# Reworking a nanobody against a DUF3291 domain-containing protein

The target was a protein containing DUF3291, a domain of unknown function, and the sequence used may be just one domain of it. The binding site lay on a largely helical, arginine-rich surface and its neighbouring loops. The binder was a 124-residue nanobody. Every structure and binding effect here came from computation, not measurement.

Target sequence: MTEHHLAQVNIGRIVAPLDSPELADFVAQQPEINALADRSPGFVWRMVDDGGADATGLRPDGNDALLLINCSVWESVEALRNFTYHSDHLRVLSRRREWFRRMAEAHQAMWWIPAGHRPTVAEAMERVALLREHGPGPEAFTFRDPYPVPAPAPAVRL

Starting nanobody: EVQLVESGGGLVRAGGSLRLSCAASLRSPGDTIISMGWFRQDPGKEREFVAAISWYSGSTSYPDSVKGRFTISKDNARNAVYLQMNNLKPEDTAVYYCAVAVEEEGEDEPSLYWGQGTQVTVSS

Computed backbone of the complex, before any changes:
Amino acid sequence: MTEHHLAQVNIGRIVAPLDSPELADFVAQQPEINALADRSPGFVWRMVDDGGADATGLRPDGNDALLLINCSVWESVEALRNFTYHSDHLRVLSRRREWFRRMAEAHQAMWWIPAGHRPTVAEAMERVALLREHGPGPEAFTFRDPYPVPAPAPAVRL
Amino acid sequence: EVQLVESGGGLVRAGGSLRLSCAASLRSPGDTIISMGWFRQDPGKEREFVAAISWYSGSTSYPDSVKGRFTISKDNARNAVYLQMNNLKPEDTAVYYCAVAVEEEGEDEPSLYWGQGTQVTVSS
Repeated sequence: MTEHHLAQVNIGRIVAPLDSPELADFVAQQPEINALADRSPGFVWRMVDDGGADATGLRPDGNDALLLINCSVWESVEALRNFTYHSDHLRVLSRRREWFRRMAEAHQAMWWIPAGHRPTVAEAMERVALLREHGPGPEAFTFRDPYPVPAPAPAVRL
Repeated sequence: EVQLVESGGGLVRAGGSLRLSCAASLRSPGDTIISMGWFRQDPGKEREFVAAISWYSGSTSYPDSVKGRFTISKDNARNAVYLQMNNLKPEDTAVYYCAVAVEEEGEDEPSLYWGQGTQVTVSS
């Protein structure tokens, strides 16, 4: 059974408040990018704020208004890779430094979830923390170091 | 730095064909191409996606505006990508930019690099 989906999170520090002129193009791109994801093969779900159309209202730390979180679910690593690097998404990715500061520590993570599961902000932040503390592994990984779908039999320590 | 060398642009009548080429030179043997593609831009407009190809699988992607007329292909040995453009229309007139996404050693996310662009002009 293809009973797992790929969860992905990215955290970004915006250079100015969302309602500033510096972020206007970033905010304006969100409907188009979300529509692109919706029609991309292997897209399953994305996290949105309460009553909102996108993720721009979500914060991993409510005390930091400049720290944004995006979380989505895909059928496979290749589905996410195709959307991220083999589509019109490249156009907005090429402008990321206009909107986001460089972050010194890991700010993107991927992990496998049971099909039908919807990650929370807290769950996604735990996966980022695992990646930061231990580097890539079966519980949190990156495009550079991907890990396969977990075995269906109970895993045991060896 | 990663270098991209584009060629093949020019002037062509509507209905004609052109083939664009782009070769990438990576700065380090540890770096890996993950995607190459083409964008185009009219003056005063945002760049428009034209085609991309996955370096791993060879999967291709096109918007509806060029699907069936344009074909992207690659040569992994030369780190090169090609765009065959058939049945060209005046609305295909633009500067065409090659793009490459590179996984760089020691980096958490791929870097994106652009070529200098090549002019394609389609006359009526």

Numbering runs sequentially along each chain rather than following an antibody scheme. In the starting model, the binder's Ile34 and Ser35 in CDR1 met target Tyr85, while Ser35 and the CDR2 residues Ala52, Ser54 and Ser61 gathered around target His86. Framework Phe39, Phe49 and Trp114, with Leu112 in CDR3, covered the target from Ser87 to Ser94. Glutamates in CDR3 reached target His107 and Arg144.

At each step, a script made replacements in the best design so far, the incumbent, and the two were compared.

## Step 1: Ser54Thr, Glu105Ala and Leu112Tyr

Compared with the starting design, the binder carrying Ser54Thr, Glu105Ala and Leu112Tyr showed a large loss of predicted affinity. No reliable pose emerged. The binder's Ser54 had rested on target His86, its Glu105 had grazed Arg144, and its Leu112 had packed against Leu90 and Ser94. A tyrosine may have been too bulky for that helical surface, but the replacements could not be judged separately.

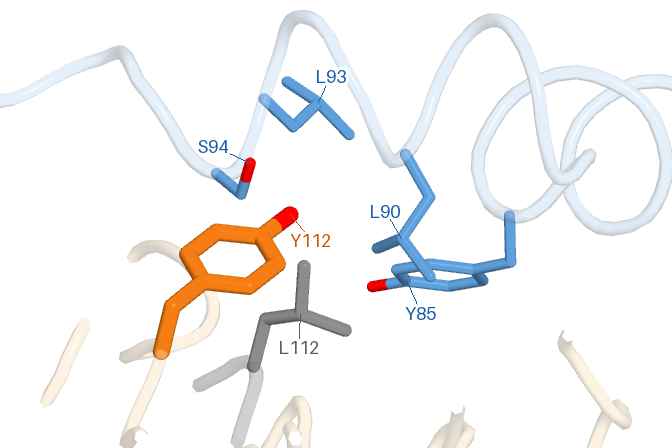
Leu112Tyr beside target Tyr85, Leu90, Leu93 and Ser94, with the old side chain gray, the new one orange and the target's residues blue. Throughout, dashed lines are the polar contacts of just the one model drawn; only those that persist from model to model count as bonds in the text.

## Step 2: Ser35Asn, Tyr56Asn and Asp108Glu

With Ser35Asn, Tyr56Asn and Asp108Glu in place, the binder was predicted to fall far short of the incumbent. Again the model could not place it with confidence. Tyr56 in CDR2 had only brushed target Arg81, and Asp108 in CDR3 had no consistent partner. Ser35 had the most to lose, being hydrogen-bonded to target His86 and the Tyr85 backbone, which made it a suspect but no more.

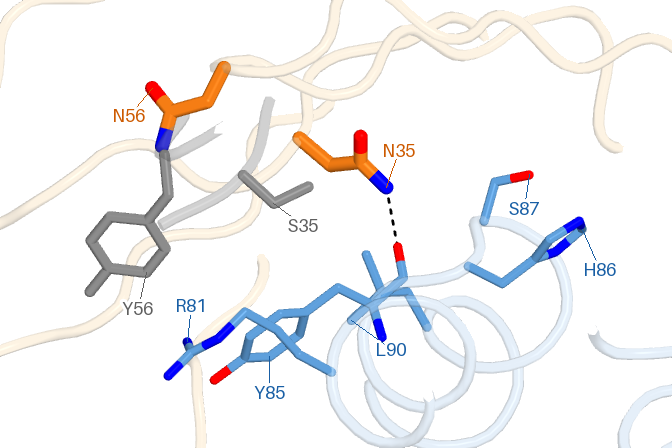
Ser35Asn and Tyr56Asn with target Arg81, Tyr85, His86, Ser87 and Leu90.

## Step 3: Tyr56Trp

Tyr56Trp produced tighter predicted binding and was carried forward. Its own contacts did not explain this: the tyrosine had skimmed target Arg81, and the tryptophan held no lasting contact. Instead the pose shifted. The binder's Phe39 gained packing on target Ser94, Phe49 on Arg91 and Ala52 on Leu90, while Ser35 let go of Tyr85 and His86. The benefit may have come from this reseating on the helix.

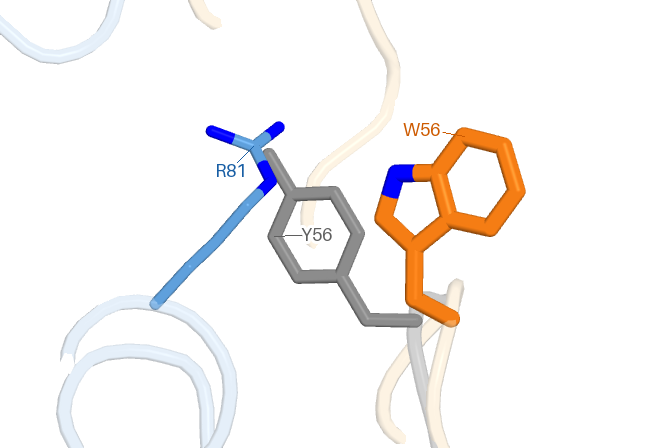
Tyr56Trp near target Arg81, with the old binder superimposed on the new pose.

## Step 4: Ala52Tyr, Ser54Thr and Asp108His

The binder carrying Ala52Tyr, Ser54Thr and Asp108His showed a steep drop in computed affinity. It had no trustworthy pose. In the incumbent, Ala52 had packed on target Leu90, Ser54 had bonded to the Tyr85 backbone, and Asp108 had leaned on His107. A ring in place of alanine could have crowded the interface. Ser54Thr had also featured in step 1, though in neither case was it tested alone.

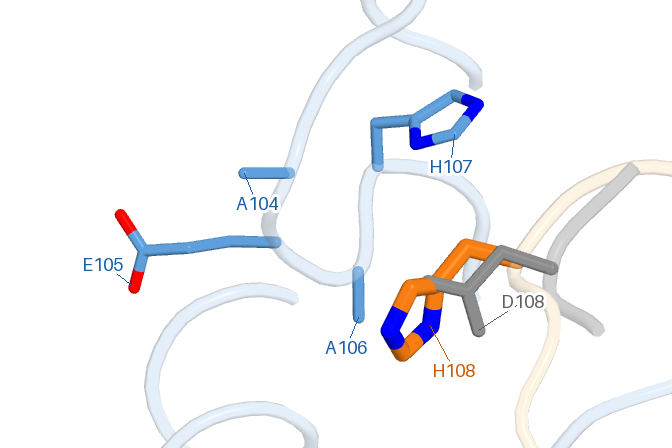
Asp108His beside target Ala104, Glu105, Ala106 and His107.

## Step 5: Asp108Tyr

With Asp108Tyr in place, the binder was predicted to outbind the incumbent, and the replacement was kept. The aspartate had packed on target His107, whereas the tyrosine lay along target Ala104, Glu105 and Ala106. A broad ring plausibly covered this loop better than a short carboxylate, and it also removed a negative charge near the target's glutamate.

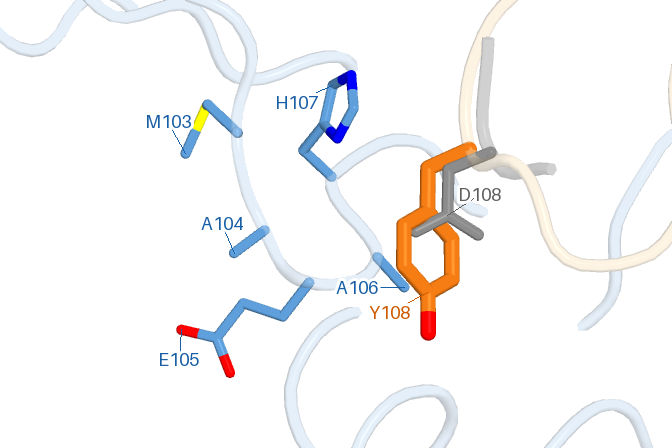
Asp108Tyr with the target loop from Met103 to His107.

## Step 6: Trp56Arg

Trp56Arg, set against the incumbent, produced much looser predicted binding. The tryptophan had by now been grazing target Asn82; the arginine sat near target Arg81 with no salt bridge to offset the like charges. The pose shifted too. The binder's Ser35 regained its bond to the Tyr85 backbone and Phe49 moved from target Arg91 to Ser87 and Asp88, while Phe39 left Ser94 and Gly30 lost a backbone bond to Arg144. Uncompensated repulsion was a plausible cause.

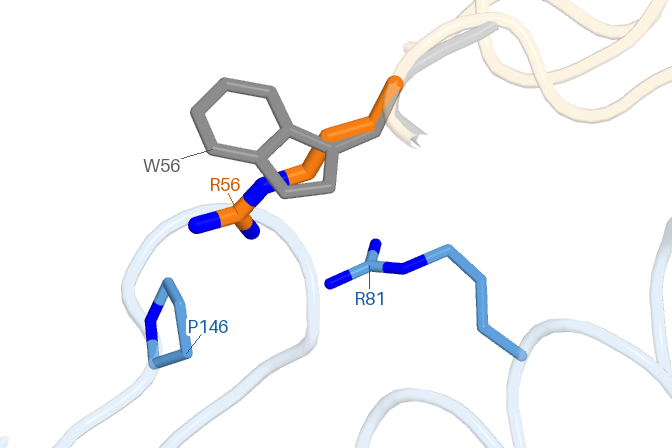
Trp56Arg near target Arg81 and Pro146, with the old binder superimposed on the new pose.

## Step 7: Trp56Arg, Ser61Phe and Leu112Ile

The binder carrying Trp56Arg, Ser61Phe and Leu112Ile showed a gain in predicted affinity and became the incumbent. Arg56 still lay close to target Arg81, but now packed against it and formed a salt bridge with Glu78. Ser61 had contacted target Ser87 and hydrogen-bonded to Asp88; the phenylalanine packed on Asn82 and His86 instead. Ile112 kept the leucine's contacts with target Leu93 and Ser94 and added Leu90.

The pose shifted, restoring the hold of the binder's Ser35 on Tyr85 and His86, at the cost of the same Gly30, Phe39 and Phe49 contacts lost in step 6. Since the arginine alone had fared badly, one or both companions presumably made the difference, perhaps by seating the binder where Arg56 could reach Glu78.

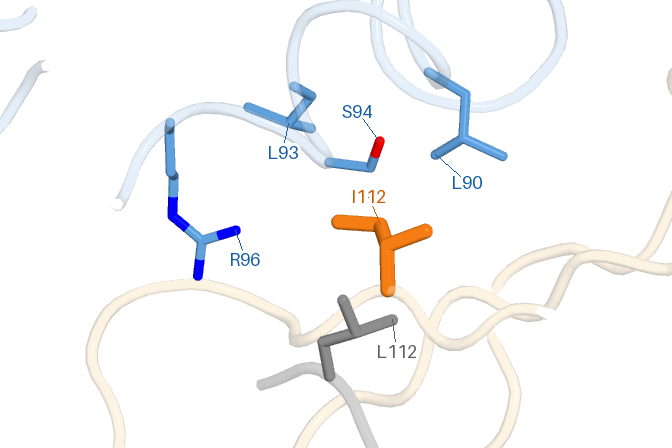
Leu112Ile with target Leu90, Leu93, Ser94 and Arg96.

## Step 8: Ser35Thr, Arg56Gly and Tyr108Arg

With Ser35Thr, Arg56Gly and Tyr108Arg in place, the binder roughly matched the incumbent in the prediction, and was not kept. Thr35 retained the packing on target Tyr85 and the bond to His86, but not the bond to the Tyr85 backbone. Gly56 gave up both the Glu78 salt bridge and the awkward proximity to Arg81. Arg108 covered target Glu105 to His107, as the tyrosine had, and bonded to the Ala104 backbone. Gains and losses may have cancelled.

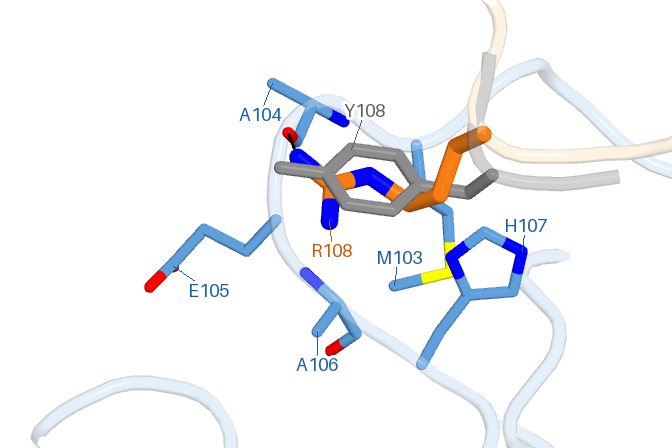
Tyr108Arg with the target loop from Met103 to His107.

## Step 9: Ser111Lys

Ser111Lys in CDR3 produced far looser computed binding. The serine had only skirted target Arg96, and the lysine found no steady partner, yet the pose moved. The binder's Ile34 and Ser35 left target Tyr85 for Asp88 and His89, respectively, and Gly30 bonded to Arg144. A positive charge may have been unwelcome near this basic surface, although no direct repulsion was seen.

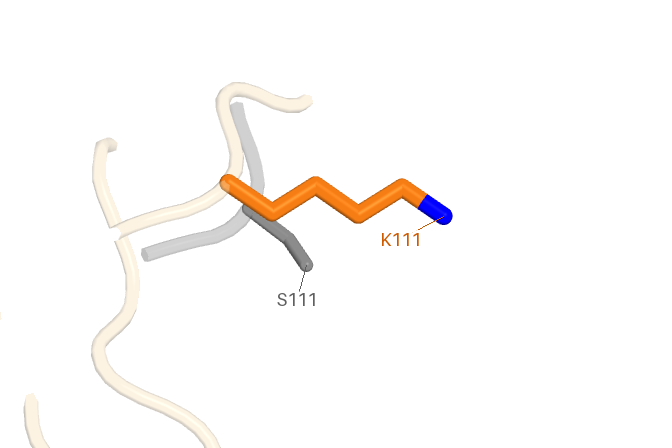
Ser111Lys with the old binder superimposed on the new pose and no target residue near enough to draw.

## Step 10: Ser35Asn, Ile53Asn and Phe61Trp

Relative to the incumbent, the binder carrying Ser35Asn, Ile53Asn and Phe61Trp showed a large predicted loss of affinity. Asn35 kept the bond to the target's Tyr85 backbone but lost the packing there, and touched His86 without bonding to it. Asn53 dropped the isoleucine's faint contact with His86, while Trp61 packed on Asn82 and His86 as before. The binder's Ser54 also lost His86, and Phe39 lost Asp88. Disruption around the histidine was a reasonable explanation, though no single replacement could be blamed.

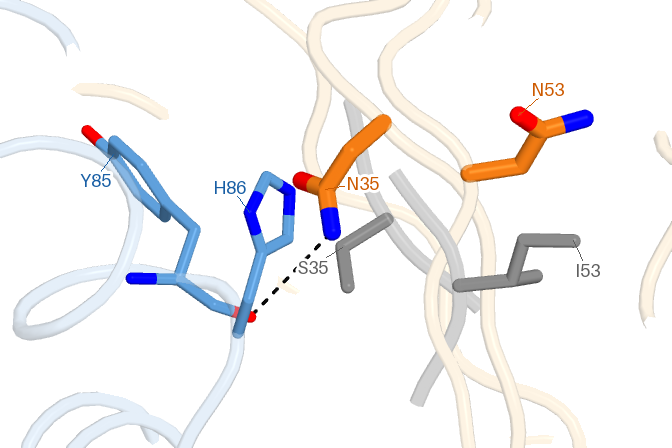
Ser35Asn and Ile53Asn with target Tyr85 and His86.

## Step 11: Ala52Ile

With Ala52Ile in place, the binder was predicted to stay about level with the incumbent, which remained. The larger side chain added target Ser87 to the alanine's contact with His86. However, the binder's Ser35 lost its Tyr85 packing and His86 bond, and Phe39 lost Asp88. The extra bulk seemed to trade one contact for another.

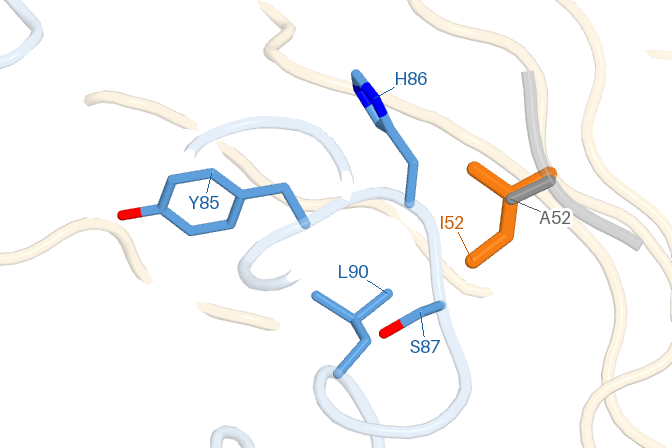
Ala52Ile with target Tyr85, His86, Ser87 and Leu90.

## Step 12: Glu104Asp

Glu104Asp in CDR3 produced essentially equivalent predicted binding and was set aside. Either acid only brushed target Arg144, so shortening the side chain had little to disturb. Elsewhere, framework Glu46 gained a hydrogen bond to target Gln29 but also approached the like charge of Glu32.

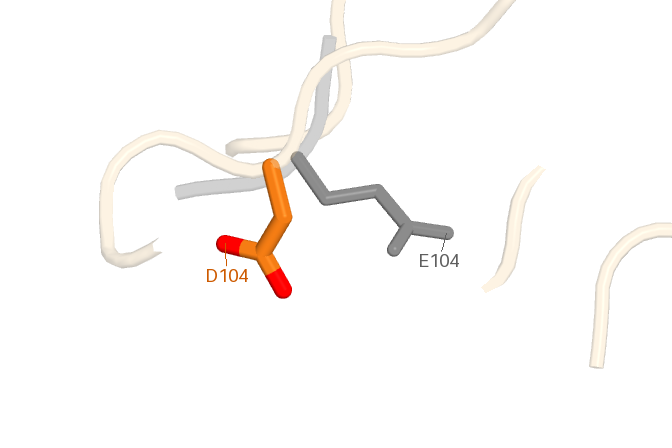
Glu104Asp, with no target residue near enough to draw.

## Step 13: Glu107Gln

The binder carrying Glu107Gln showed no appreciable change in computed affinity, and the glutamate stayed. That CDR3 residue had formed a salt bridge with target Arg102 and a backbone hydrogen bond to Arg144; the glutamine merely grazed Arg102. These interactions apparently contributed little overall, as often happens when water competes for charged groups.

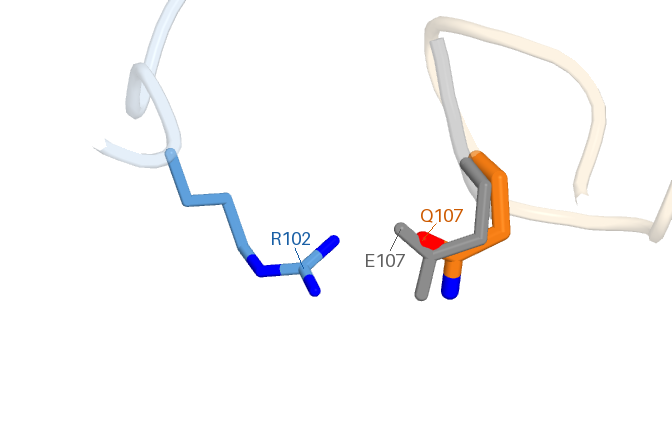
Glu107Gln beside target Arg102.

## Step 14: Ile34Trp

With Ile34Trp in place, the binder was expected to perform much like the incumbent, so the isoleucine was retained. The tryptophan preserved the packing on target Tyr85 and extended to Phe143. There was evidently room for a large ring, but the added contact brought no clear modelled benefit.

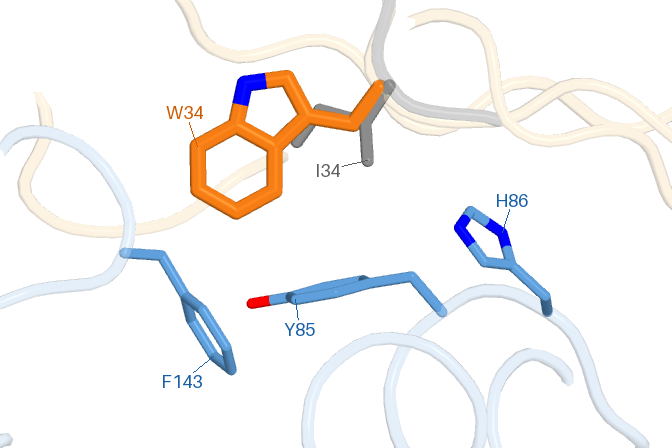
Ile34Trp with target Tyr85, His86 and Phe143.

## Step 15: Ile53Ser, Ser54Leu and Phe61Tyr

Ile53Ser, Ser54Leu and Phe61Tyr together produced much looser predicted binding. Ser53 no longer touched target His86. Leu54 packed on Arg81 and His86 but could not make the serine's hydrogen bond to the histidine. Tyr61 kept the phenylalanine's packing and added a bond to target Glu78.

Elsewhere, the binder's Ser35 gained packing on His86 and Glu46 on Arg91, and Phe49 made a backbone bond to Asp88. Both Ile34 and Ser35 lost target Tyr85, however, which together with the missing His86 bond may have outweighed the additions.

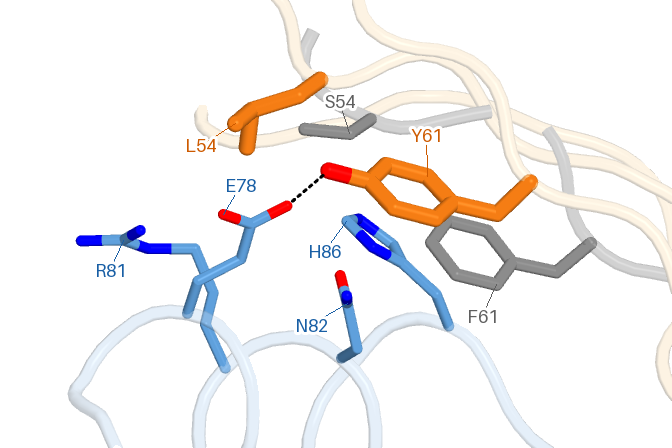
Phe61Tyr and Ser54Leu with target Glu78, Arg81, Asn82 and His86.

## Step 16: Ser35Ala, Phe61Ser and Ala101Val

The binder carrying Ser35Ala, Phe61Ser and Ala101Val showed a sharp fall in predicted affinity. Ala35, lacking a hydroxyl, scarcely touched target Tyr85 and His86. Ser61 exchanged the ring's packing on Asn82 and His86 for a bond to the His86 backbone. In CDR3, Val101 packed on target Tyr85 and Leu90, where alanine had only brushed Leu90. The binder's Phe39, Phe49 and Glu107 also lost contacts with Asp88, His86 and Arg144, respectively. The valine's packing apparently could not compensate.

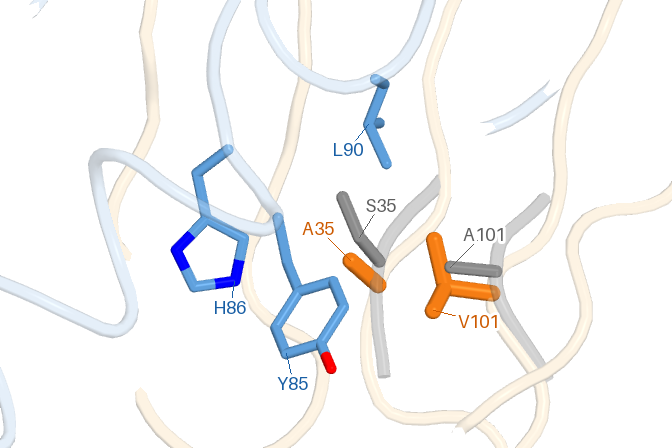
Ser35Ala and Ala101Val with target Tyr85, His86 and Leu90.

## Step 17: Ser35Gly

With Ser35Gly in place, the binder was predicted to underperform the incumbent by a wide margin. Glycine kept none of the serine's packing or hydrogen bonds at target Tyr85 and His86. The binder's Ser54 also lost its bond to His86, and Glu107 its backbone bond to Arg144. This lone replacement suggested that the serine helped anchor the pose, though added backbone flexibility could have contributed.

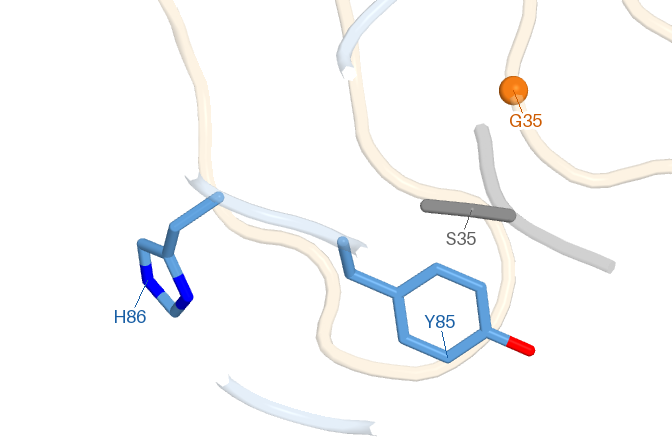
Ser35Gly with target Tyr85 and His86.

## The resulting design

The best design was the one from step 7, carrying Tyr56Arg, Ser61Phe, Asp108Tyr and Leu112Ile relative to the start. It was predicted to bind far better than the starting nanobody, with a confidently modelled interface.

Final nanobody: EVQLVESGGGLVRAGGSLRLSCAASLRSPGDTIISMGWFRQDPGKEREFVAAISWRSGSTFYPDSVKGRFTISKDNARNAVYLQMNNLKPEDTAVYYCAVAVEEEGEYEPSIYWGQGTQVTVSS

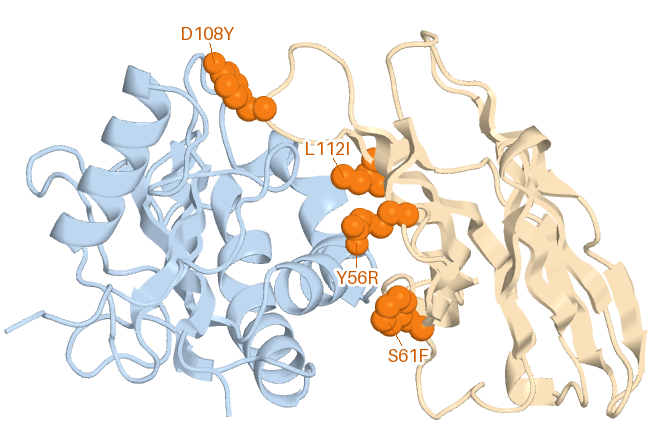
The whole final complex, with the target pale blue, the binder pale orange and the side chains that differ from the start as orange spheres.

## What this target wants from a binder

The predictions favored a close hold on target Tyr85 and His86, with a small hydroxyl side chain at binder position 35. Serine served well and threonine was tolerated in combination, whereas every design with glycine, alanine or asparagine there fared badly. Around His86 they favored Ser54 and Phe61, although neither was isolated. Positions 34 and 52 accepted larger hydrophobic residues without gain.

Along the target helix, the preferred model used binder Phe39, Phe49, Ile112 and Trp114 to cover the surface through Ser94. On the loop around target Ala106, the predictions favored tyrosine over aspartate at binder position 108, the clearest local gain from a single replacement. Acidic CDR3 residues faced the target's arginines, with Glu103 paired to Arg144 and Glu109 to Arg96 and Arg97; those two went untested, while the charge on Glu107 appeared dispensable.

The predictions argued against lysine at binder position 111, against arginine at 56 where it met target Arg81 without reaching Glu78, and, in the final pose, against changes that pulled CDR1 away from target Tyr85.